Researcher: The target is a RapZ C-terminal domain-containing protein from Brucella, possibly just one domain of it.

Target sequence: MGLVMYKIMSFGFKYSRPRDIAVIDVRDMRNPHNNMRLRPLTGKDKAVQEFVRKDAQYEQIFDSAAHKLNETGSLAFGCLGGRHRSVAMAELLAAYLRSRGQEVLVIHRELGRFNSPIS

Starting nanobody: QVQLVETGGGLVQAGGSLRLSCAASGSPISKYTMGWFRQAPGKEREFVATITYVFGIEYYADSVKGRFTISRDNGKNMVYLQMHSLKPEDTAIYYCAARRGGFSRRPSDYDYWGQGTQVTVSS

Computed backbone of the complex, before any changes:
């Protein structure tokens, strides 16, 4: 049998919710935006990932996400803006699965949304 | 129904190492989250480590992180706890446990238990 291609998305609830994908709401995690050093970063930055990894809810959210991903093949993490917590969780879960030999597609929906030097 | 039997306990000096084994029978462990718990005299059972069946995710109590490693071999129906840098406060009966479902730190969430194996760490 071939390997399963898992899909992990990040998005922001301030925008439209993704359809036809299970959603894991991480808005109750501590918000990196309240930290001046983390605010200009994204969840792709290690500093944000470490901040998220230290959250008291991290292990429970991570385990629930892993189970959901195994059940459905895809899931989406949502935080308010879609730039810190949801991105960090997606990166952390993807990195773990890849270290276990899994094929994982990661889509950060909001990171390209306002990338417009031509606007 | 899964039956669990722990082995590998014993007496060891502080700083030493031990490897605990948990042999499962009756059912394959491939569908179970497996855990190690411990109980010191006069204390309640406490979480040590868990390894999930979904992706083999490992979780550890803060007191053992960096010193203990949980692993599983579904082909041999075995779970292991490799212990390094042992301290007197690691002295306890160590129990292997199994549950359906994901990660949990609570002993009450585990349905199947072994008889335990004694680990004694002398100073």
């Amino acid at each position: 049998m071939g390997l399963v291609m898992y899909k992990i998305m990040s998005f922001g609830f301030k925008y439209s919710r993704p359809r036809d994908i299970a959603v894991i709401d991480v808005r109750d995690m501590r918000n990196p935006h309240n930290n001046m050093r983390l605010r200009p970063l994204t969840g792709k930055d290690k500093a944000v990932q470490e901040f998220v990894r230290k959250d008291a809810q991290y292990e429970q959210i991570f385990d629930s996400a892993a189970h959901k991903l195994n059940e459905t093949g895809s899931l989406a993490f949502g935080c308010l803006g879609g730039r810190h917590r949801s991105v960090a969780m997606a990166e952390l879960l993807a990195a773990y699965l890849r270290s276990r030999g899994q094929e994982v597609l990661v889509i950060h929906r909001e990171l390209g949304r306002f990338n417009s030097p031509i606007s | 129904q899964v039956q669990l039997v722990e082995t590998g306990g014993g007496l060891v000096q502080a700083g030493g190492s031990l490897r605990l084994s948990c042999a499962a029978s009756g059912s394959p462990i491939s569908k179970y989250t497996m855990g190690w718990f411990r109980q010191a005299p006069g204390k309640e059972r406490e979480f040590v480590a868990t390894i999930t069946y979904v992706f083999g995710i490992e979780y550890y109590a803060d007191s053992v992180k960096g010193r203990f490693t949980i692993s599983r071999d579904n082909g041999k129906n075995m779970v292991y706890l490799q212990m390094h840098s042992l301290k007197p406060e690691d002295t306890a009966i160590y129990y292997c446990a199994a549950r359906r479902g994901g990660f949990s730190r609570r002993p009450s969430d585990y349905d199947y238990w072994g008889q335990g194996t004694q680990v004694t760490v002398s100073s």

Where is the site?

Modeller: It is a mostly helical surface, joined by the target's Y6 on a strand and Q102 in a loop. The nanobody meets it with CDR2 and CDR3. All structures and outcomes here are computed, not measured. Numbering is sequential along each chain, and the parent sequence means the best design so far.

Researcher: Is Y59F expected to enhance or reduce affinity?

Modeller: It is expected to do neither, so the parent sequence stays. In CDR2, F59 still lies against the target's E59 and D63 but loses tyrosine's hydrogen bond to D63, which suggests the hydroxyl adds little.

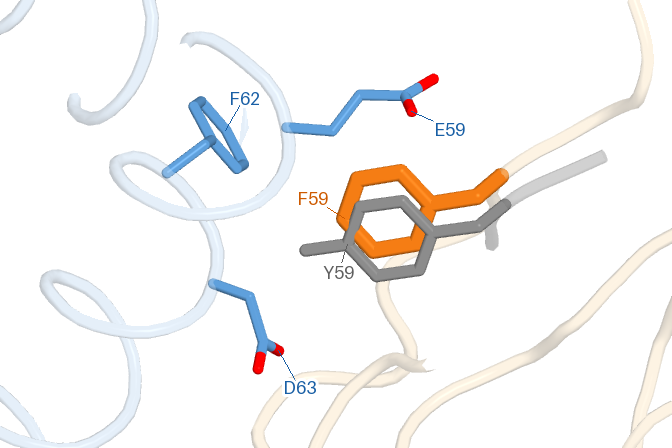
Y59F beside target E59, F62 and D63, with the old side chain gray, the new one orange and target residues blue. Only one of the repeated predictions is pictured each time, with dashes for its possible hydrogen bonds; the discussion ignores those that don't recur across predictions.

Researcher: Does the nanobody bind better with Y53F+Y59S?

Modeller: No, it is predicted to bind far worse. CDR2's Y53 grazes target H67 in the parent sequence, but the variant has no reliable placement. Since position 59 tolerates phenylalanine, losing its ring is a plausible cause, though neither mutation is isolated.

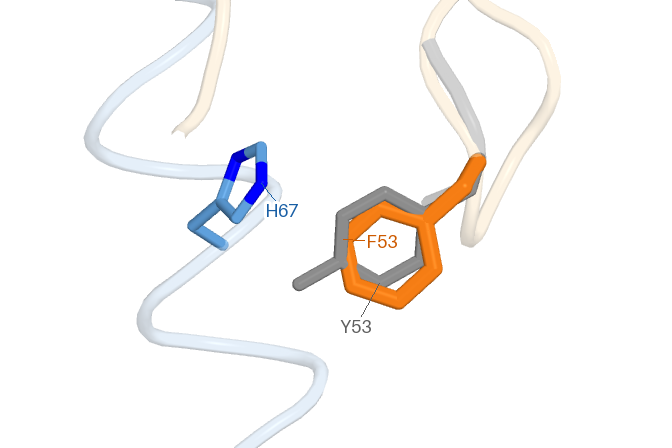
Y53F near target H67, with the variant overlaid on the earlier pose.

Researcher: Judge T52S: does binding drop?

Modeller: No, predicted binding climbs, and this becomes the parent sequence. In CDR2, threonine brushes target D63, while the smaller serine brushes both D63 and H67. Such light contacts do not really explain the gain.

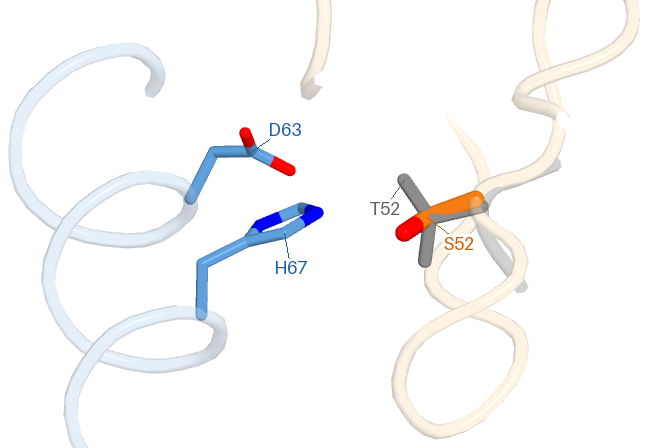
T52S beside target D63 and H67.

Researcher: Is F55W predicted to improve on the parent sequence?

Modeller: No, it is roughly equal and is not kept. CDR2's F55 nestles among the target's Y6, A66, N70, L97 and Q102, with a backbone hydrogen bond to Y96. Tryptophan retains these, reaches target L69 and adds a backbone bond to R100, without evident benefit.

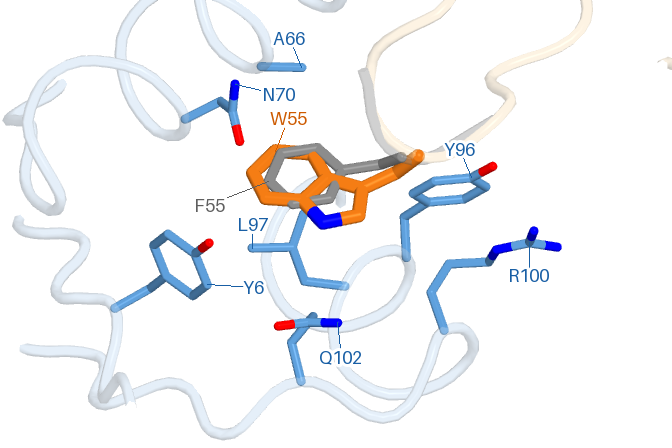
F55W among target Y6, A66, N70, Y96, L97, R100 and Q102.

Researcher: How does Y53W+G102D alter the interaction?

Modeller: The modelled interaction is diminished. W53 keeps tyrosine's contact with target H67 and adds a hydrogen bond, while binder S52 gains one to target D63. In CDR3, G102 only skims target D63 and H67. Aspartate bonds to S64 and H67 there but puts its negative charge near D63's, and repulsion may outweigh the new bonds.

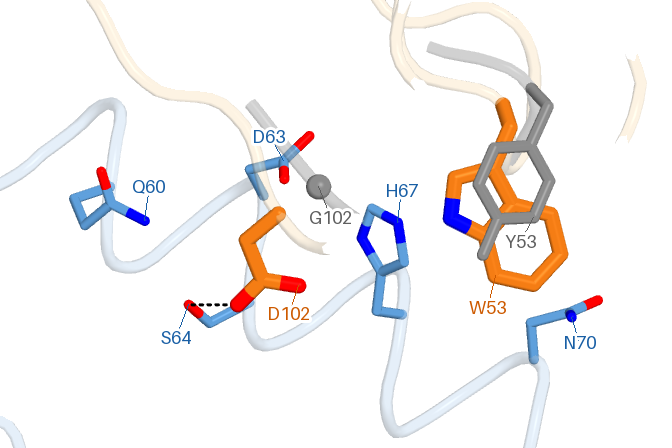
Y53W+G102D with target Q60, D63, S64, H67 and N70.

Researcher: If S52G+F55L were the only difference from the parent sequence, would binding remain the same?

Modeller: No, it is predicted to decrease sharply, with no dependable pose. Leucine may underfill the aromatic ring's place by target Y6 and L97, and glycine may loosen CDR2 near target D63 and H67. Their effects cannot be separated.

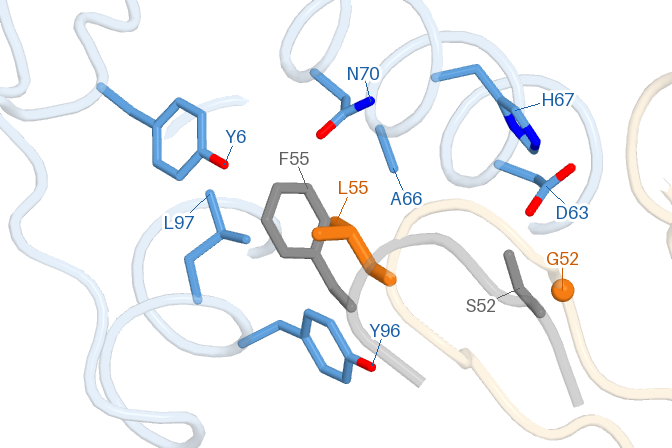
S52G+F55L with target Y6, D63, A66, H67, N70, Y96 and L97.

Researcher: Should F55H+R105Y enhance or reduce affinity?

Modeller: It is expected to reduce it greatly, and the docking is uncertain. Histidine brings polarity to a largely hydrophobic spot, while tyrosine cannot form the salt bridge from CDR3's R105 to target E59. Either could be responsible.

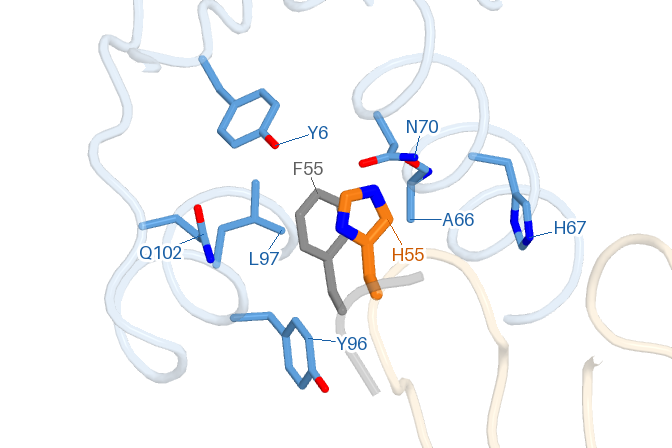
F55H overlaid on the earlier pose, among target Y6, A66, H67, N70, Y96, L97 and Q102.

Researcher: Is binding better with V54I+R105W?

Modeller: No, it is computed to be far worse, without a convincing bound arrangement. CDR2's V54 rests against target A66, H67 and N70, where isoleucine may be too bulky. Tryptophan also removes the charge that pairs with target E59.

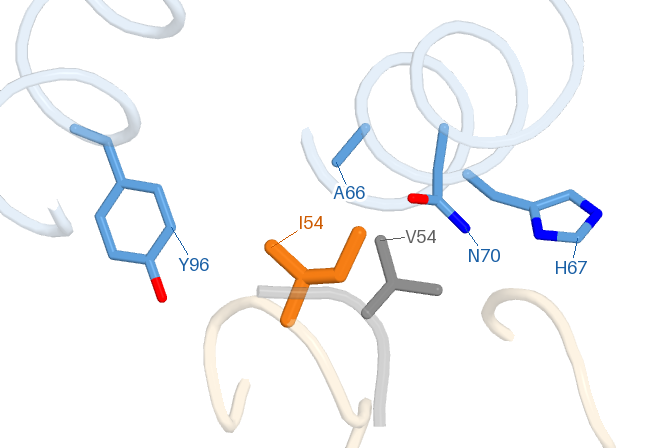
V54I beside target A66, H67, N70 and Y96.

Researcher: Judge Y59W+F103Y: does binding drop?

Modeller: No, predicted binding climbs, and both mutations join the parent sequence. W59 keeps the contact with target E59 and the hydrogen bond to D63, and now leans on F62. In CDR3, F103 meets only target D63, whereas tyrosine also covers E59 and Q60, with a hydrogen bond to E59 and a backbone bond to Q60. Both rings offer a donor to an acidic patch, so either may help.

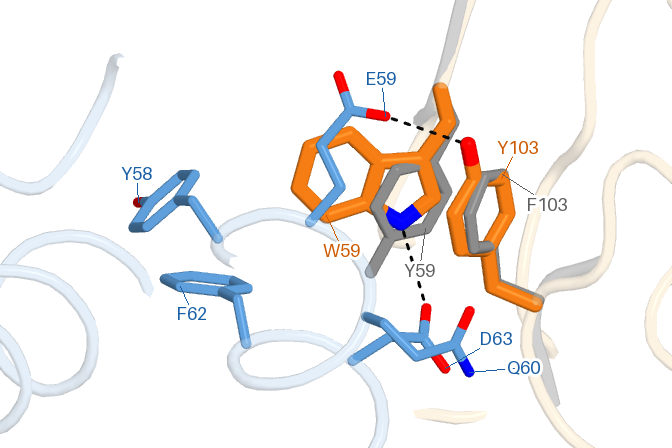
Y59W+F103Y with target Y58, E59, Q60, F62 and D63.

Researcher: Is F55W+G56E predicted to be an improvement?

Modeller: Yes, and both are carried forward. W55 adds packing against target L69 and R100. Next to it in CDR2, E56 keeps glycine's backbone bond to target Y96 and forms a salt bridge with R100. Binder W59 gains contact with target D63, while binder I57 loses its backbone bond to Y96. F55W alone is neutral in the earlier background, so the charge pair probably matters, by itself or together with tryptophan.

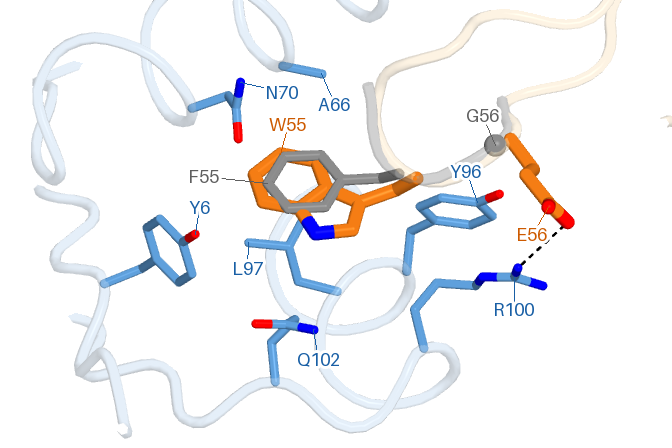
F55W+G56E among target Y6, A66, N70, Y96, L97, R100 and Q102.

Researcher: How does G102D alone alter the interaction?

Modeller: The predicted interaction is diminished. Where glycine hardly reaches the target, aspartate presses on its D63, S64 and H67 and hydrogen-bonds to Q60 and S64. Binder Y103 gains a backbone bond to target Q60, but W55 loses target L69. Crowding a carboxylate against an acidic helix, or giving up glycine's flexibility, may cost more than the bonds return.

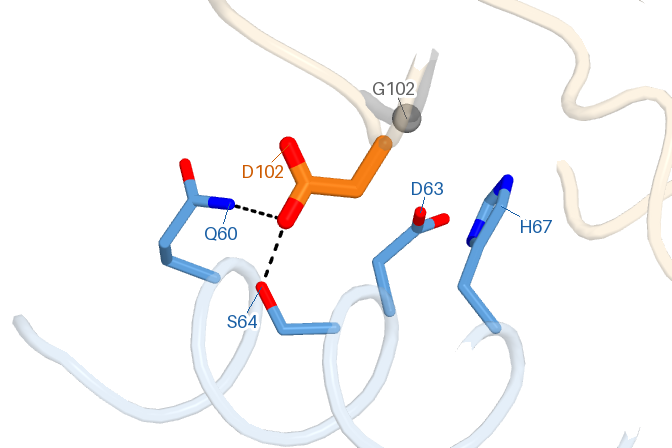
G102D beside target Q60, D63, S64 and H67.

Researcher: With V54A+Y103R as the only difference, would binding stay the same?

Modeller: No, it is expected to fall steeply, leaving no trustworthy pose. Alanine offers less surface to target A66, H67 and N70. Arginine suits the charge of target E59 and D63 but gives up the ring lying over them. Either loss could matter.

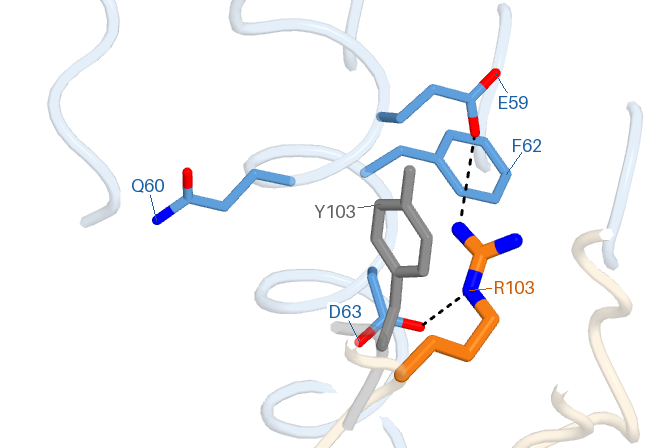
Y103R beside target E59, Q60, F62 and D63.

Researcher: Is Y103L expected to enhance or reduce affinity?

Modeller: It is expected to reduce it greatly. Leucine retains the packing and backbone bond at target D63 but lets go of E59 and Q60. Binder S52, V54 and W55 also lose contacts, suggesting that tyrosine steadies the whole interface.

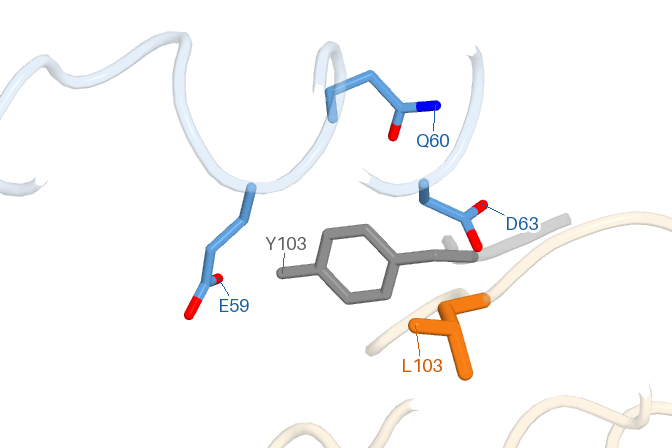
Y103L beside target E59, Q60 and D63.

Researcher: Does the nanobody bind better with V54L?

Modeller: No, predicted binding is far worse, and the variant cannot be placed with confidence. Valine's fit against target A66, H67 and N70 is presumably too snug for a longer, differently branched side chain.

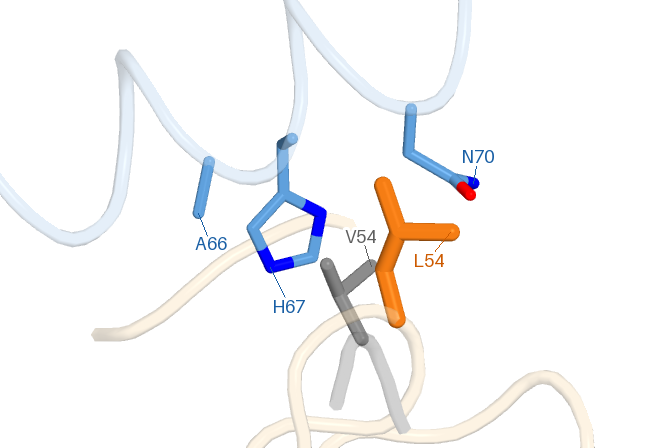
V54L overlaid on the earlier pose, beside target A66, H67 and N70.

Researcher: Judge R105K: does binding drop?

Modeller: Yes, predicted binding drops sharply. Arginine's salt bridge to target E59 disappears, and lysine finds no lasting contact. Binder W55 gains a hydrogen bond to the backbone of target A66, but it, S52 and V54 each lose a contact. Charge alone seems insufficient without arginine's reach and broad guanidinium group.

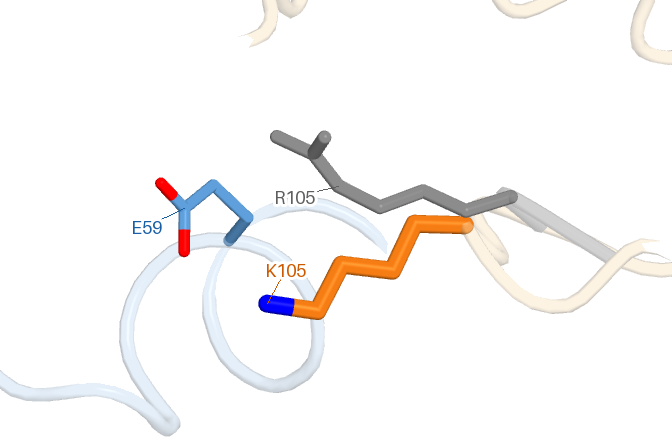
R105K beside target E59.

Researcher: Which design is best overall?

Modeller: The one carrying T52S+F55W+G56E+Y59W+F103Y. It is predicted to bind far better than the start, with a confidently modelled interface.

Final sequence: QVQLVETGGGLVQAGGSLRLSCAASGSPISKYTMGWFRQAPGKEREFVATISYVWEIEWYADSVKGRFTISRDNGKNMVYLQMHSLKPEDTAIYYCAARRGGYSRRPSDYDYWGQGTQVTVSS

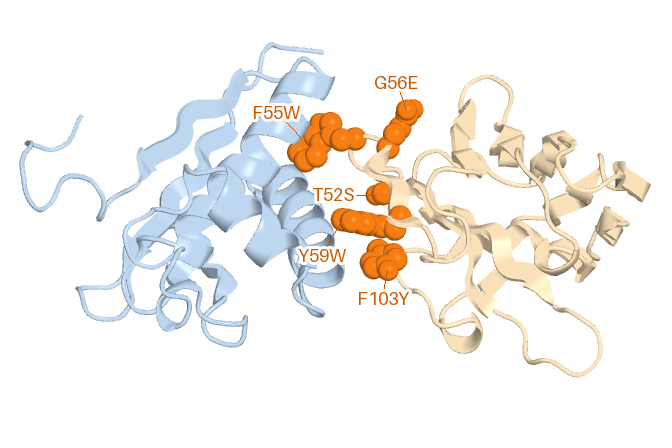
The final complex, with the target pale blue, the binder pale orange and side chains that differ from the start as orange spheres.

Researcher: What does this target want from a binder?

Modeller: The predictions favor a CDR2 with serine at 52 by target H67, a compact valine at 54, and phenylalanine or tryptophan at 55 against target Y6 and L97. They favor W55 paired with E56, which faces target R100, while binder I57 lies on target F62 and Y96. Over the target's acidic E59 and D63, they favor aromatic hydrogen-bond donors, W59 and Y103, with arginine at 105. They argue against leucine at binder positions 54 or 103, lysine at 105, and aspartate in place of G102, even though it adds hydrogen bonds.